# A minibinder against a surface-adhesin protein E-like domain

Target, a surface-adhesin protein E-like domain-containing protein from Pseudomonadota: MNKLITVILGLLLSSACYASGNWVKIMENEDAVLFLDKDSITQTQVEHVKRAELIFNNKKNAYSTVTVYEINCKSKQDHRVKISDYEKADAQGKLLGSQVINEPLEPADQRAVDLICH

Starting binder, 83 residues: SEEALLKKAGRRSRKSFVRAVINDPEQAEKFGDETLEELREEYGEDAVREVIARAAEAAGGSEDRDEYLKKLFEEIARFLDSQ

A model of the two together, with the target as the first chain:
């Protein structure tokens, strides 16, 4: 058996366990649920600016979008810097697309500030 | 606001997503209508109408839905590249 395939399978199983075990639900309505991955929170090279991943599950079509946010914890502004779309909920299945972006800074949602900026 | 954060967080990777779907008929069928609606919301009805017209022309009257959807996503990709 190919050792690369074995390693990838093991890593995928471990990642699934981490994802389900350390996500905090930020909000939910009848169409979608949004999680913060607490293990994704990192300090960037820019003072006061942290990076975090939010996971969006669409309930209608059973797909997900992972978005990387950068948030300035002093000015309380954020923007998205990367988007990744997955075939299934919870960032599972095939990666359907990924794009680095640079949206304008805007006021951050207070719940995101409270969860990320501690 | 809560609705704004959910809407923003759910917005897909536009160009890369569209390109990945072009050669995947199952995904093209699943996401076709939603992708056009997103295009309409961001760029307006005229943009959607133009993309549909170019896709129909490129499909050359074919009745093959998979081929039409492929051409549709190709024209969406071309439109997005021009923005």
């Amino acid at each position: 058996m190919n050792k690369l395939i074995t390693v990838i399978l093991g890593l995928l199983l471990s990642s699934a366990c981490y994802a389900s075990g350390n996500w905090v639900k930020i909000m939910e309505n009848e169409d979608a649920v949004l999680f913060l991955d607490k293990d994704s929170i990192t300090q960037t090279q820019v003072e006061h600016v942290k990076r975090a991943e939010l996971i969006f599950n669409n309930k209608k079509n059973a797909y997900s979008t992972v978005t990387v946010y950068e948030i300035n914890c002093k000015s309380k502004q954020d923007h998205r810097v990367k988007i990744s779309d997955y075939e299934k909920a919870d960032a599972q299945g095939k990666l359907l697309g990924s794009q680095v972006i640079n949206e304008p800074l805007e006021p951050a949602d207070q719940r995101a500030v409270d969860l990320i900026c501690h | 606001s809560e609705e704004a954060l959910l809407k923003k967080a759910g917005r897909r990777s536009r160009k890369s997503f569209v390109r990945a779907v072009i050669n995947d008929p199952e995904q093209a069928e699943k996401f076709g209508d939603e992708t056009l609606e997103e295009l309409r919301e961001e760029y307006g009805e005229d943009a959607v109408r133009e993309v549909i017209a170019r896709a129909a022309e490129a499909a050359g009257g074919s009745e093959d839905r998979d081929e039409y959807l492929k051409k549709l996503f190709e024209e969406i990709a071309r439109f997005l590249d021009s923005q």

The site lies mostly on the target's strands. Binder helix 1 runs from target Met27 and Phe56 past Arg80 to Asp85 and Leu96, while helix 2 meets target Asn61, Tyr63 and Glu87. All structures and outcomes here are computed, not measured.

Each variant is compared with the parent sequence, the best design so far. Edits always name binder residues.

## Helix 1 along the strands

The first edit is Lys8Tyr. Lys8 packs on target Tyr69 and Arg80, makes a backbone hydrogen bond with Arg80, and forms salt bridges with Asp78 and Glu106. The edit is predicted to be very helpful and enters the parent sequence. Tyr8 packs on and hydrogen-bonds to Arg80, plausibly a better partner for a ring than for another positive charge. The pose also shifts, bringing binder Leu6 against target Glu28, Asn29 and Ala32, which may contribute.

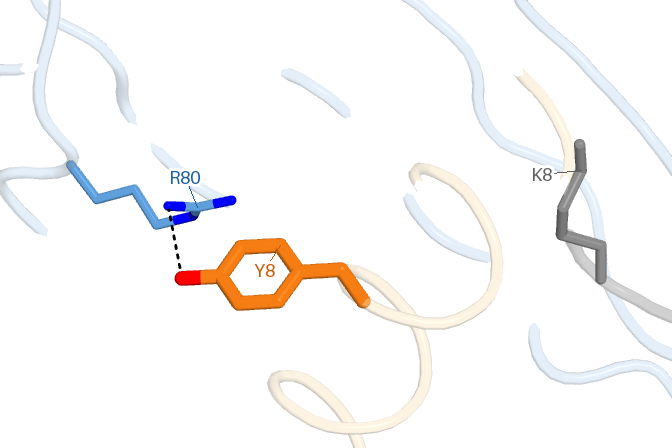
Lys8Tyr beside target Arg80, with the old binder laid onto the new pose, the old side chain gray, the new one orange and target residues blue. Dashes in these pictures mark polar contacts in a single prediction; some don't hold up in repeat predictions, and the text doesn't count them.

Leu6Tyr, Ser13Gly and Ala20Leu come together. Leu6 packs on target Met27, Glu28, Asn29, Ala32 and Phe56; Ser13 now touches Phe56 and hydrogen-bonds to Thr65; Ala20 rests on Leu96. The combination is predicted to be very harmful, leaving no reliable pose. Larger side chains may crowd the interface and glycine may loosen the helix, but the effects cannot be separated.

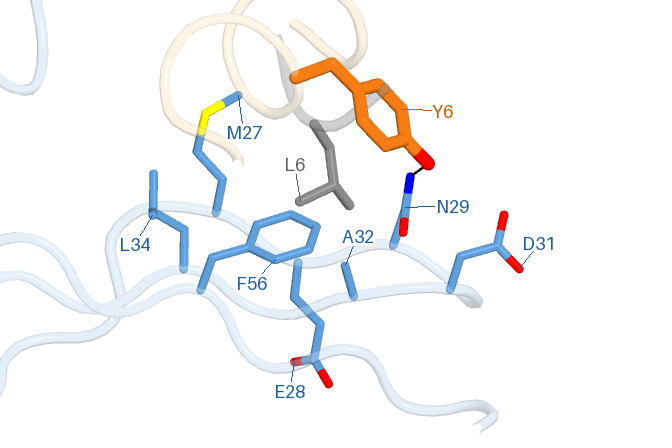
Leu6Tyr among target Met27, Glu28, Asn29, Ala32 and Phe56.

## Both helices and the target's Asn61 loop

Glu34Lys reverses the charge of a helix 2 residue lying against target Lys60 and Asn61. The prediction is that it does great harm, and the binder cannot be placed with confidence. The packing lost at this one position does not explain so large an effect.

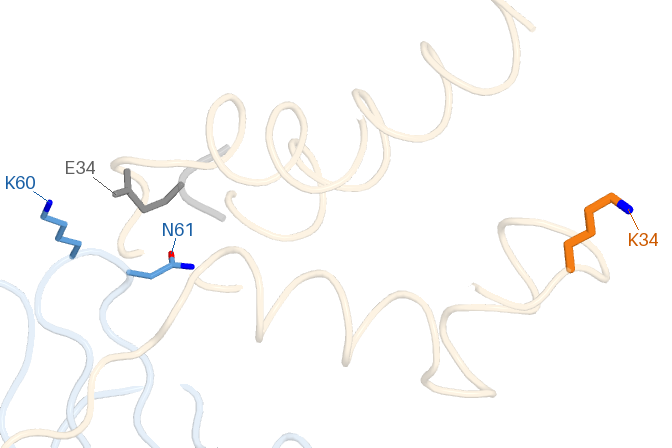
Glu34Lys near target Lys60 and Asn61, with the variant laid onto the earlier pose.

The next variant combines Glu2Asp, Ser16Lys and Lys30Arg. Glu2 touches target Met27, Ser16 packs on Ile83 and hydrogen-bonds to Asp85, and Lys30 forms a salt bridge with Glu87. Together they are predicted to be strongly harmful, and no dependable complex emerges. Lysine may be too long for the serine's space, though any of the edits could be responsible.

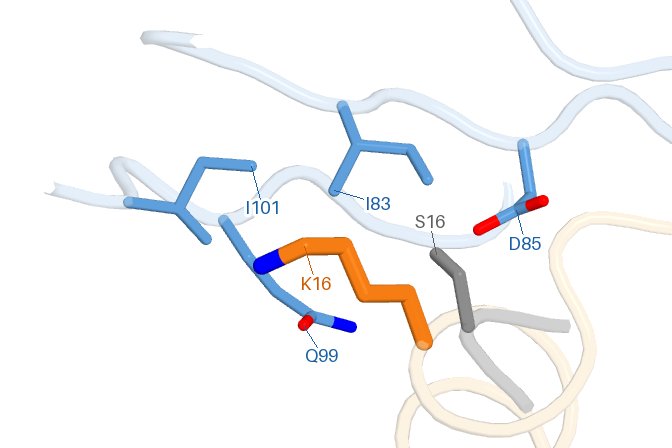
Ser16Lys near target Ile83 and Asp85, overlaid on the earlier pose.

Phe31His replaces a ring that packs on target Asn61, Tyr63 and Glu87. It is predicted to be harmless but brings no gain, so the parent sequence stays. His31 keeps the packing on Asn61 and Tyr63 and hydrogen-bonds to Asn61's side chain and backbone. These gains may be offset by the lost Glu87 contact and a lost backbone hydrogen bond between binder Phe17 and target Asp85.

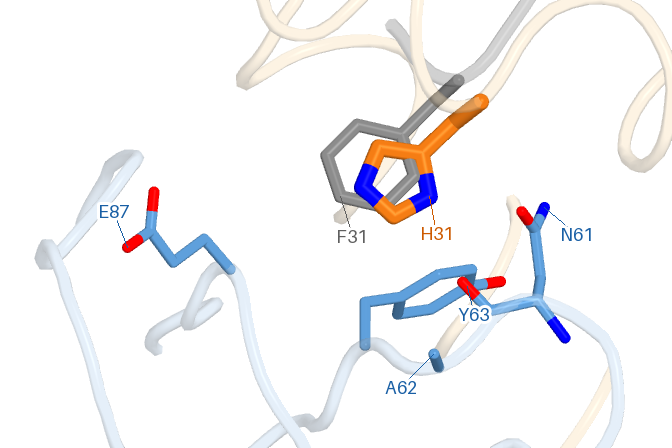
Phe31His beside target Asn61, Tyr63 and Glu87.

## The contact face and flank of helix 1

Leu6Asn puts a polar side chain of similar size where leucine meets the target patch around Met27, Ala32 and Phe56. This edit is predicted to be very harmful. Asn6 holds no lasting contact, and binder Ser16 loses its packing on target Ile83. The patch probably needs a nonpolar partner, since burying an amide without hydrogen bonds is costly.

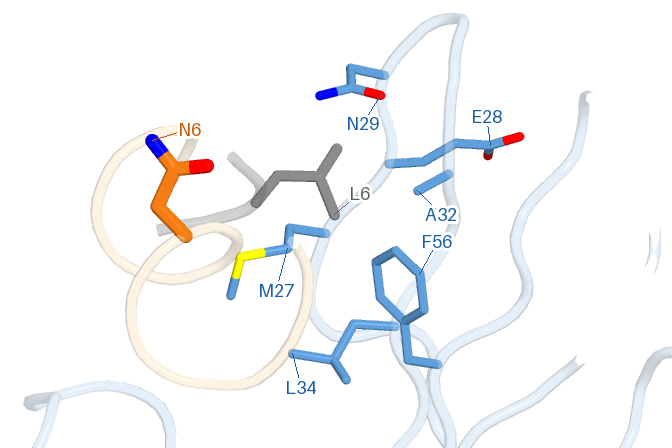
Leu6Asn beside target Met27, Asn29, Ala32 and Phe56.

Arg14Trp alters a residue that only grazes target Tyr63. Severe harm is predicted, with no trustworthy pose. So slight a contact does not account for this; the bulky ring might disturb the binder's own packing.

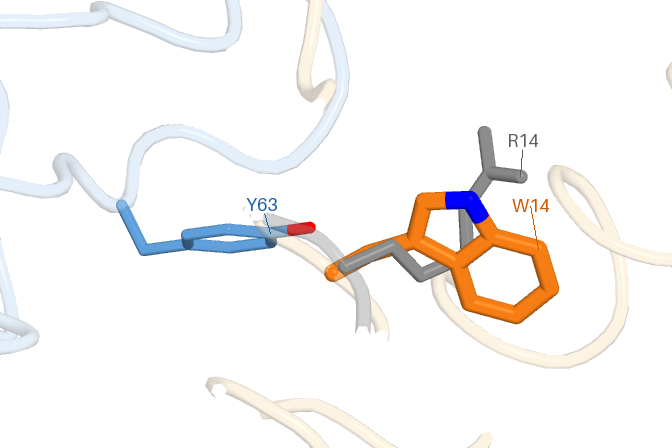
Arg14Trp near target Tyr63, overlaid on the earlier pose.

## Around target Asp85 and Asn61

Ala20Ser, Phe31His and Gly32Ala form one variant. Ala20 touches target Leu96, Phe31 lies on Asn61, Tyr63 and Glu87, and Gly32 has no regular contact. The set is predicted to be helpful, and all three edits join the parent sequence. Ser20 keeps the Leu96 contact and adds packing and a hydrogen bond to Asp85, while His31 again hydrogen-bonds to Asn61. Ala32 stays clear of the target but may steady helix 2. Phe31His alone was neutral, so the gain probably needs at least one of the others.

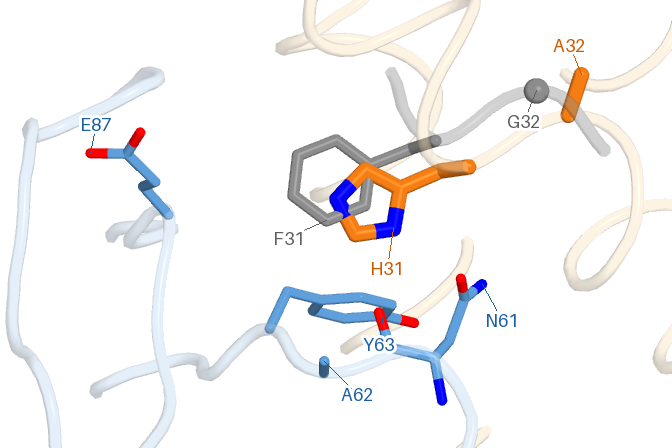
Phe31His and Gly32Ala, with target Asn61, Tyr63 and Glu87.

His31Pro removes the ring that hydrogen-bonds to target Asn61 and packs on Tyr63. The variant is predicted to be highly harmful, and its placement is uncertain. Proline cannot supply those side-chain hydrogen bonds and probably distorts helix 2.

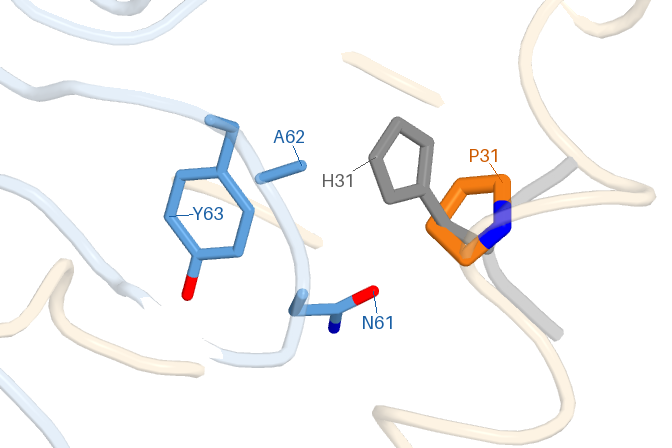
His31Pro near target Asn61 and Tyr63, overlaid on the earlier pose.

## The interface and its margins

Lys15Arg changes a helix 1 residue with no persistent target contact. Its predicted effect is neutral, and it is not kept. Arg15 also stays clear of the target, so preserving the charge likely changes little, although binder Glu2 loses contact with target Met27.

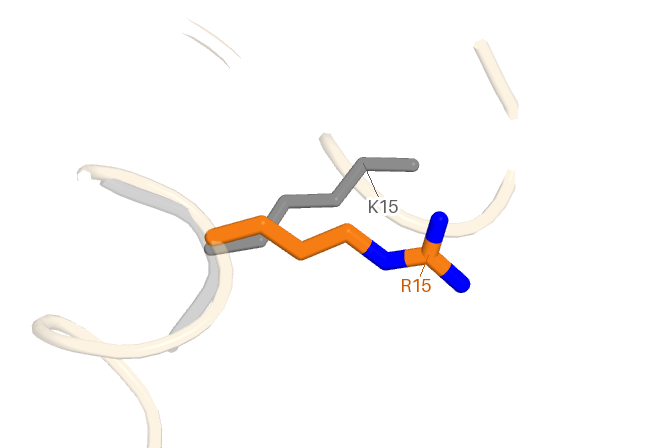
Lys15Arg, with no target residue close enough to draw.

Glu2Ile, Ser16Ala and Lys30Arg are combined next. Glu2 rests on target Met27, Ser16 contacts Ile83 and Asp85, and Lys30 now just brushes Glu87. The trio is predicted to be very harmful, giving no credible pose. Alanine lacks the hydroxyl that bonds to Asp85, which may matter. However, Lys30Arg appears in both this variant and the one with Ser16Lys, and no edit is isolated.

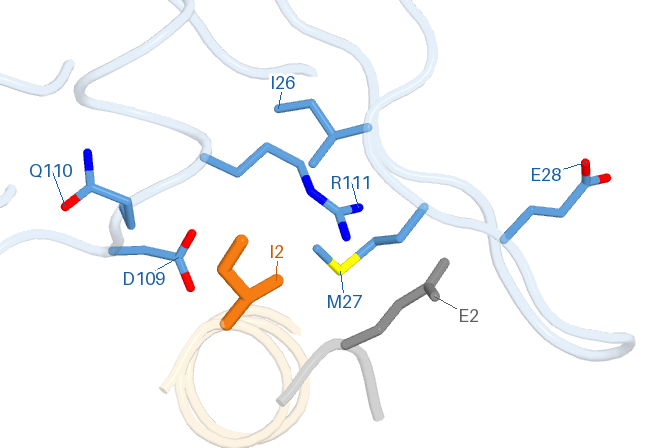
Glu2Ile near target Met27, Glu28 and Arg111, overlaid on the earlier pose.

Phe17Pro replaces a residue that packs on target Tyr63 and Leu96 and makes a backbone hydrogen bond with Asp85. Here the prediction is serious harm, with no well-defined complex. Losing the ring and probably kinking helix 1 could both contribute.

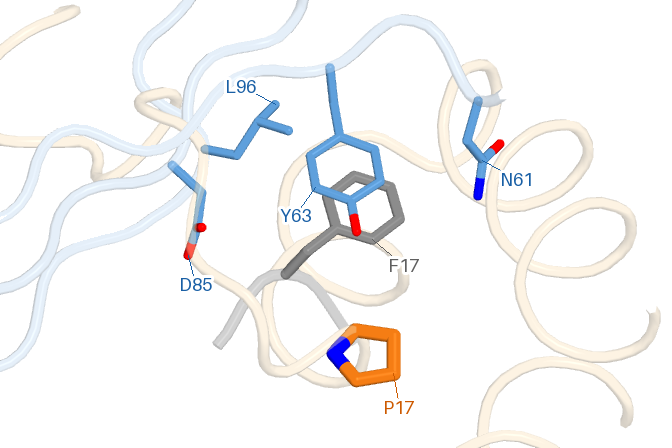
Phe17Pro near target Tyr63, Asp85 and Leu96, overlaid on the earlier pose.

Lys30Tyr puts a ring where lysine makes only glancing contact with target Glu87. It is predicted to be very harmful. The binder takes a different pose, in which Tyr30 has no stable partner. Positive charge near Glu87 may help orient helix 2, but the contacts leave the reason open.

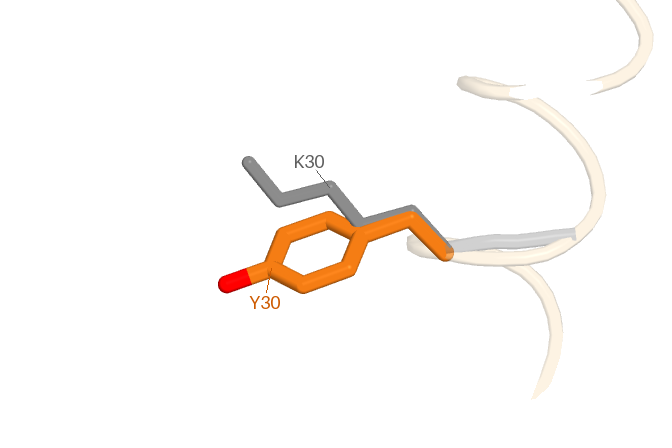
Lys30Tyr, with the old binder laid onto the new pose and no target residue close enough to draw.

## Polar contacts on both helices

Ser20His enlarges a residue that hydrogen-bonds to target Asp85 and packs on Asp85 and Leu96. The edit is predicted to be harmless, without benefit, and serine stays. His20 keeps the hydrogen bond and packs on Leu96, Gly97 and Ser98. The shared bond may matter more than the extra surface.

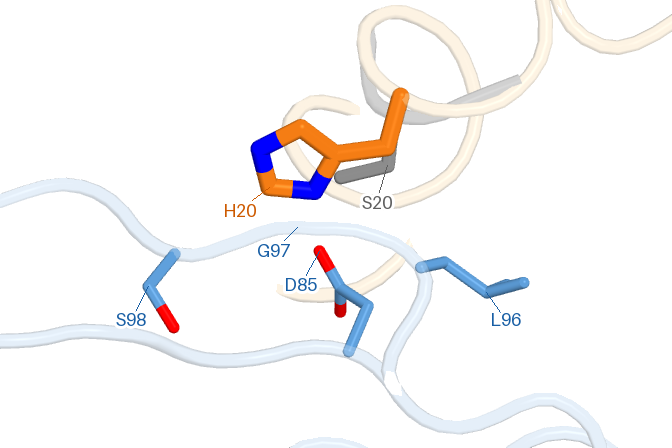
Ser20His beside target Asp85, Leu96, Gly97 and Ser98.

Glu34Arg changes the residue resting on target Lys60 and Asn61. It is predicted to be helpful and passes into the parent sequence. Arg34 packs on the same two residues, so the contacts do not explain the gain. Nor does charge alone, given how lysine fared in an earlier parent sequence. Arginine's flat guanidinium group may simply fit this loop better.

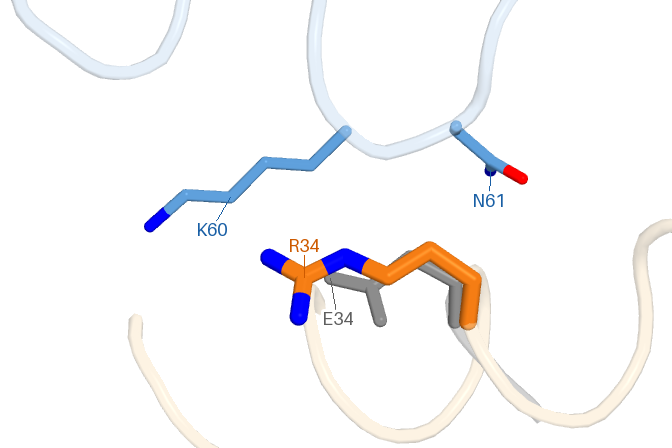
Glu34Arg beside target Lys60 and Asn61.

Ser16Arg lengthens the side chain that sits on target Ile83 and hydrogen-bonds to Asp85. The predicted result is very harmful, with no convincing pose. Although arginine could in principle pair with Asp85, there is probably too little room for it.

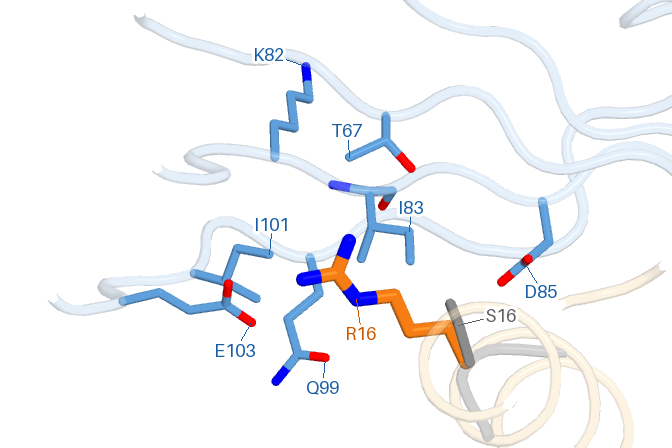
Ser16Arg near target Ile83, Asp85 and Ile101, overlaid on the earlier pose.

## What the target wants

The best design carries Lys8Tyr, Ala20Ser, Phe31His, Gly32Ala and Glu34Arg. It is predicted to be far better than the start, and its interface is modelled with confidence.

Final binder: SEEALLKYAGRRSRKSFVRSVINDPEQAEKHADRTLEELREEYGEDAVREVIARAAEAAGGSEDRDEYLKKLFEEIARFLDSQ

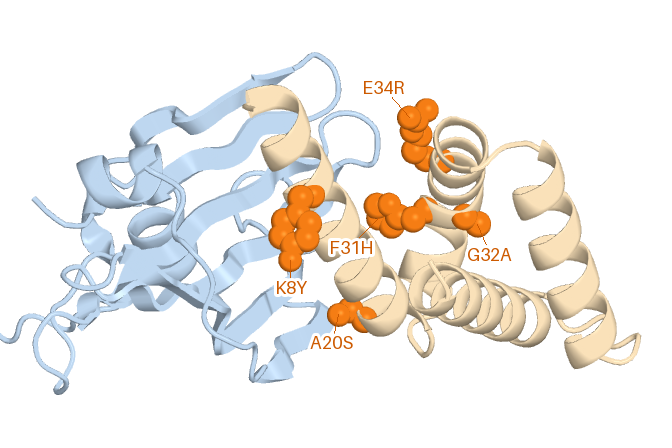
The final complex, with the target pale blue, the binder pale orange and side chains that differ from the start as orange spheres.

On binder helix 1, the predictions favor nonpolar leucine at position 6 against target Met27, Ala32 and Phe56, and tyrosine at 8 against Arg80. They favor keeping small, hydrogen-bonding serine at 16 by target Asp85, and phenylalanine at 17 on Tyr63 and Leu96. Position 20 takes serine or histidine, both of which hydrogen-bond to Asp85.

On helix 2, they favor a ring at 31, either phenylalanine or histidine, and arginine at 34, both against the target's Asn61 loop. Lysine is best retained at 30.

The predictions argue against proline at 17 or 31, asparagine at 6, arginine at 16 and lysine at 34. They also disfavor tryptophan at 14 and tyrosine at 30, even though those positions hardly reach the target.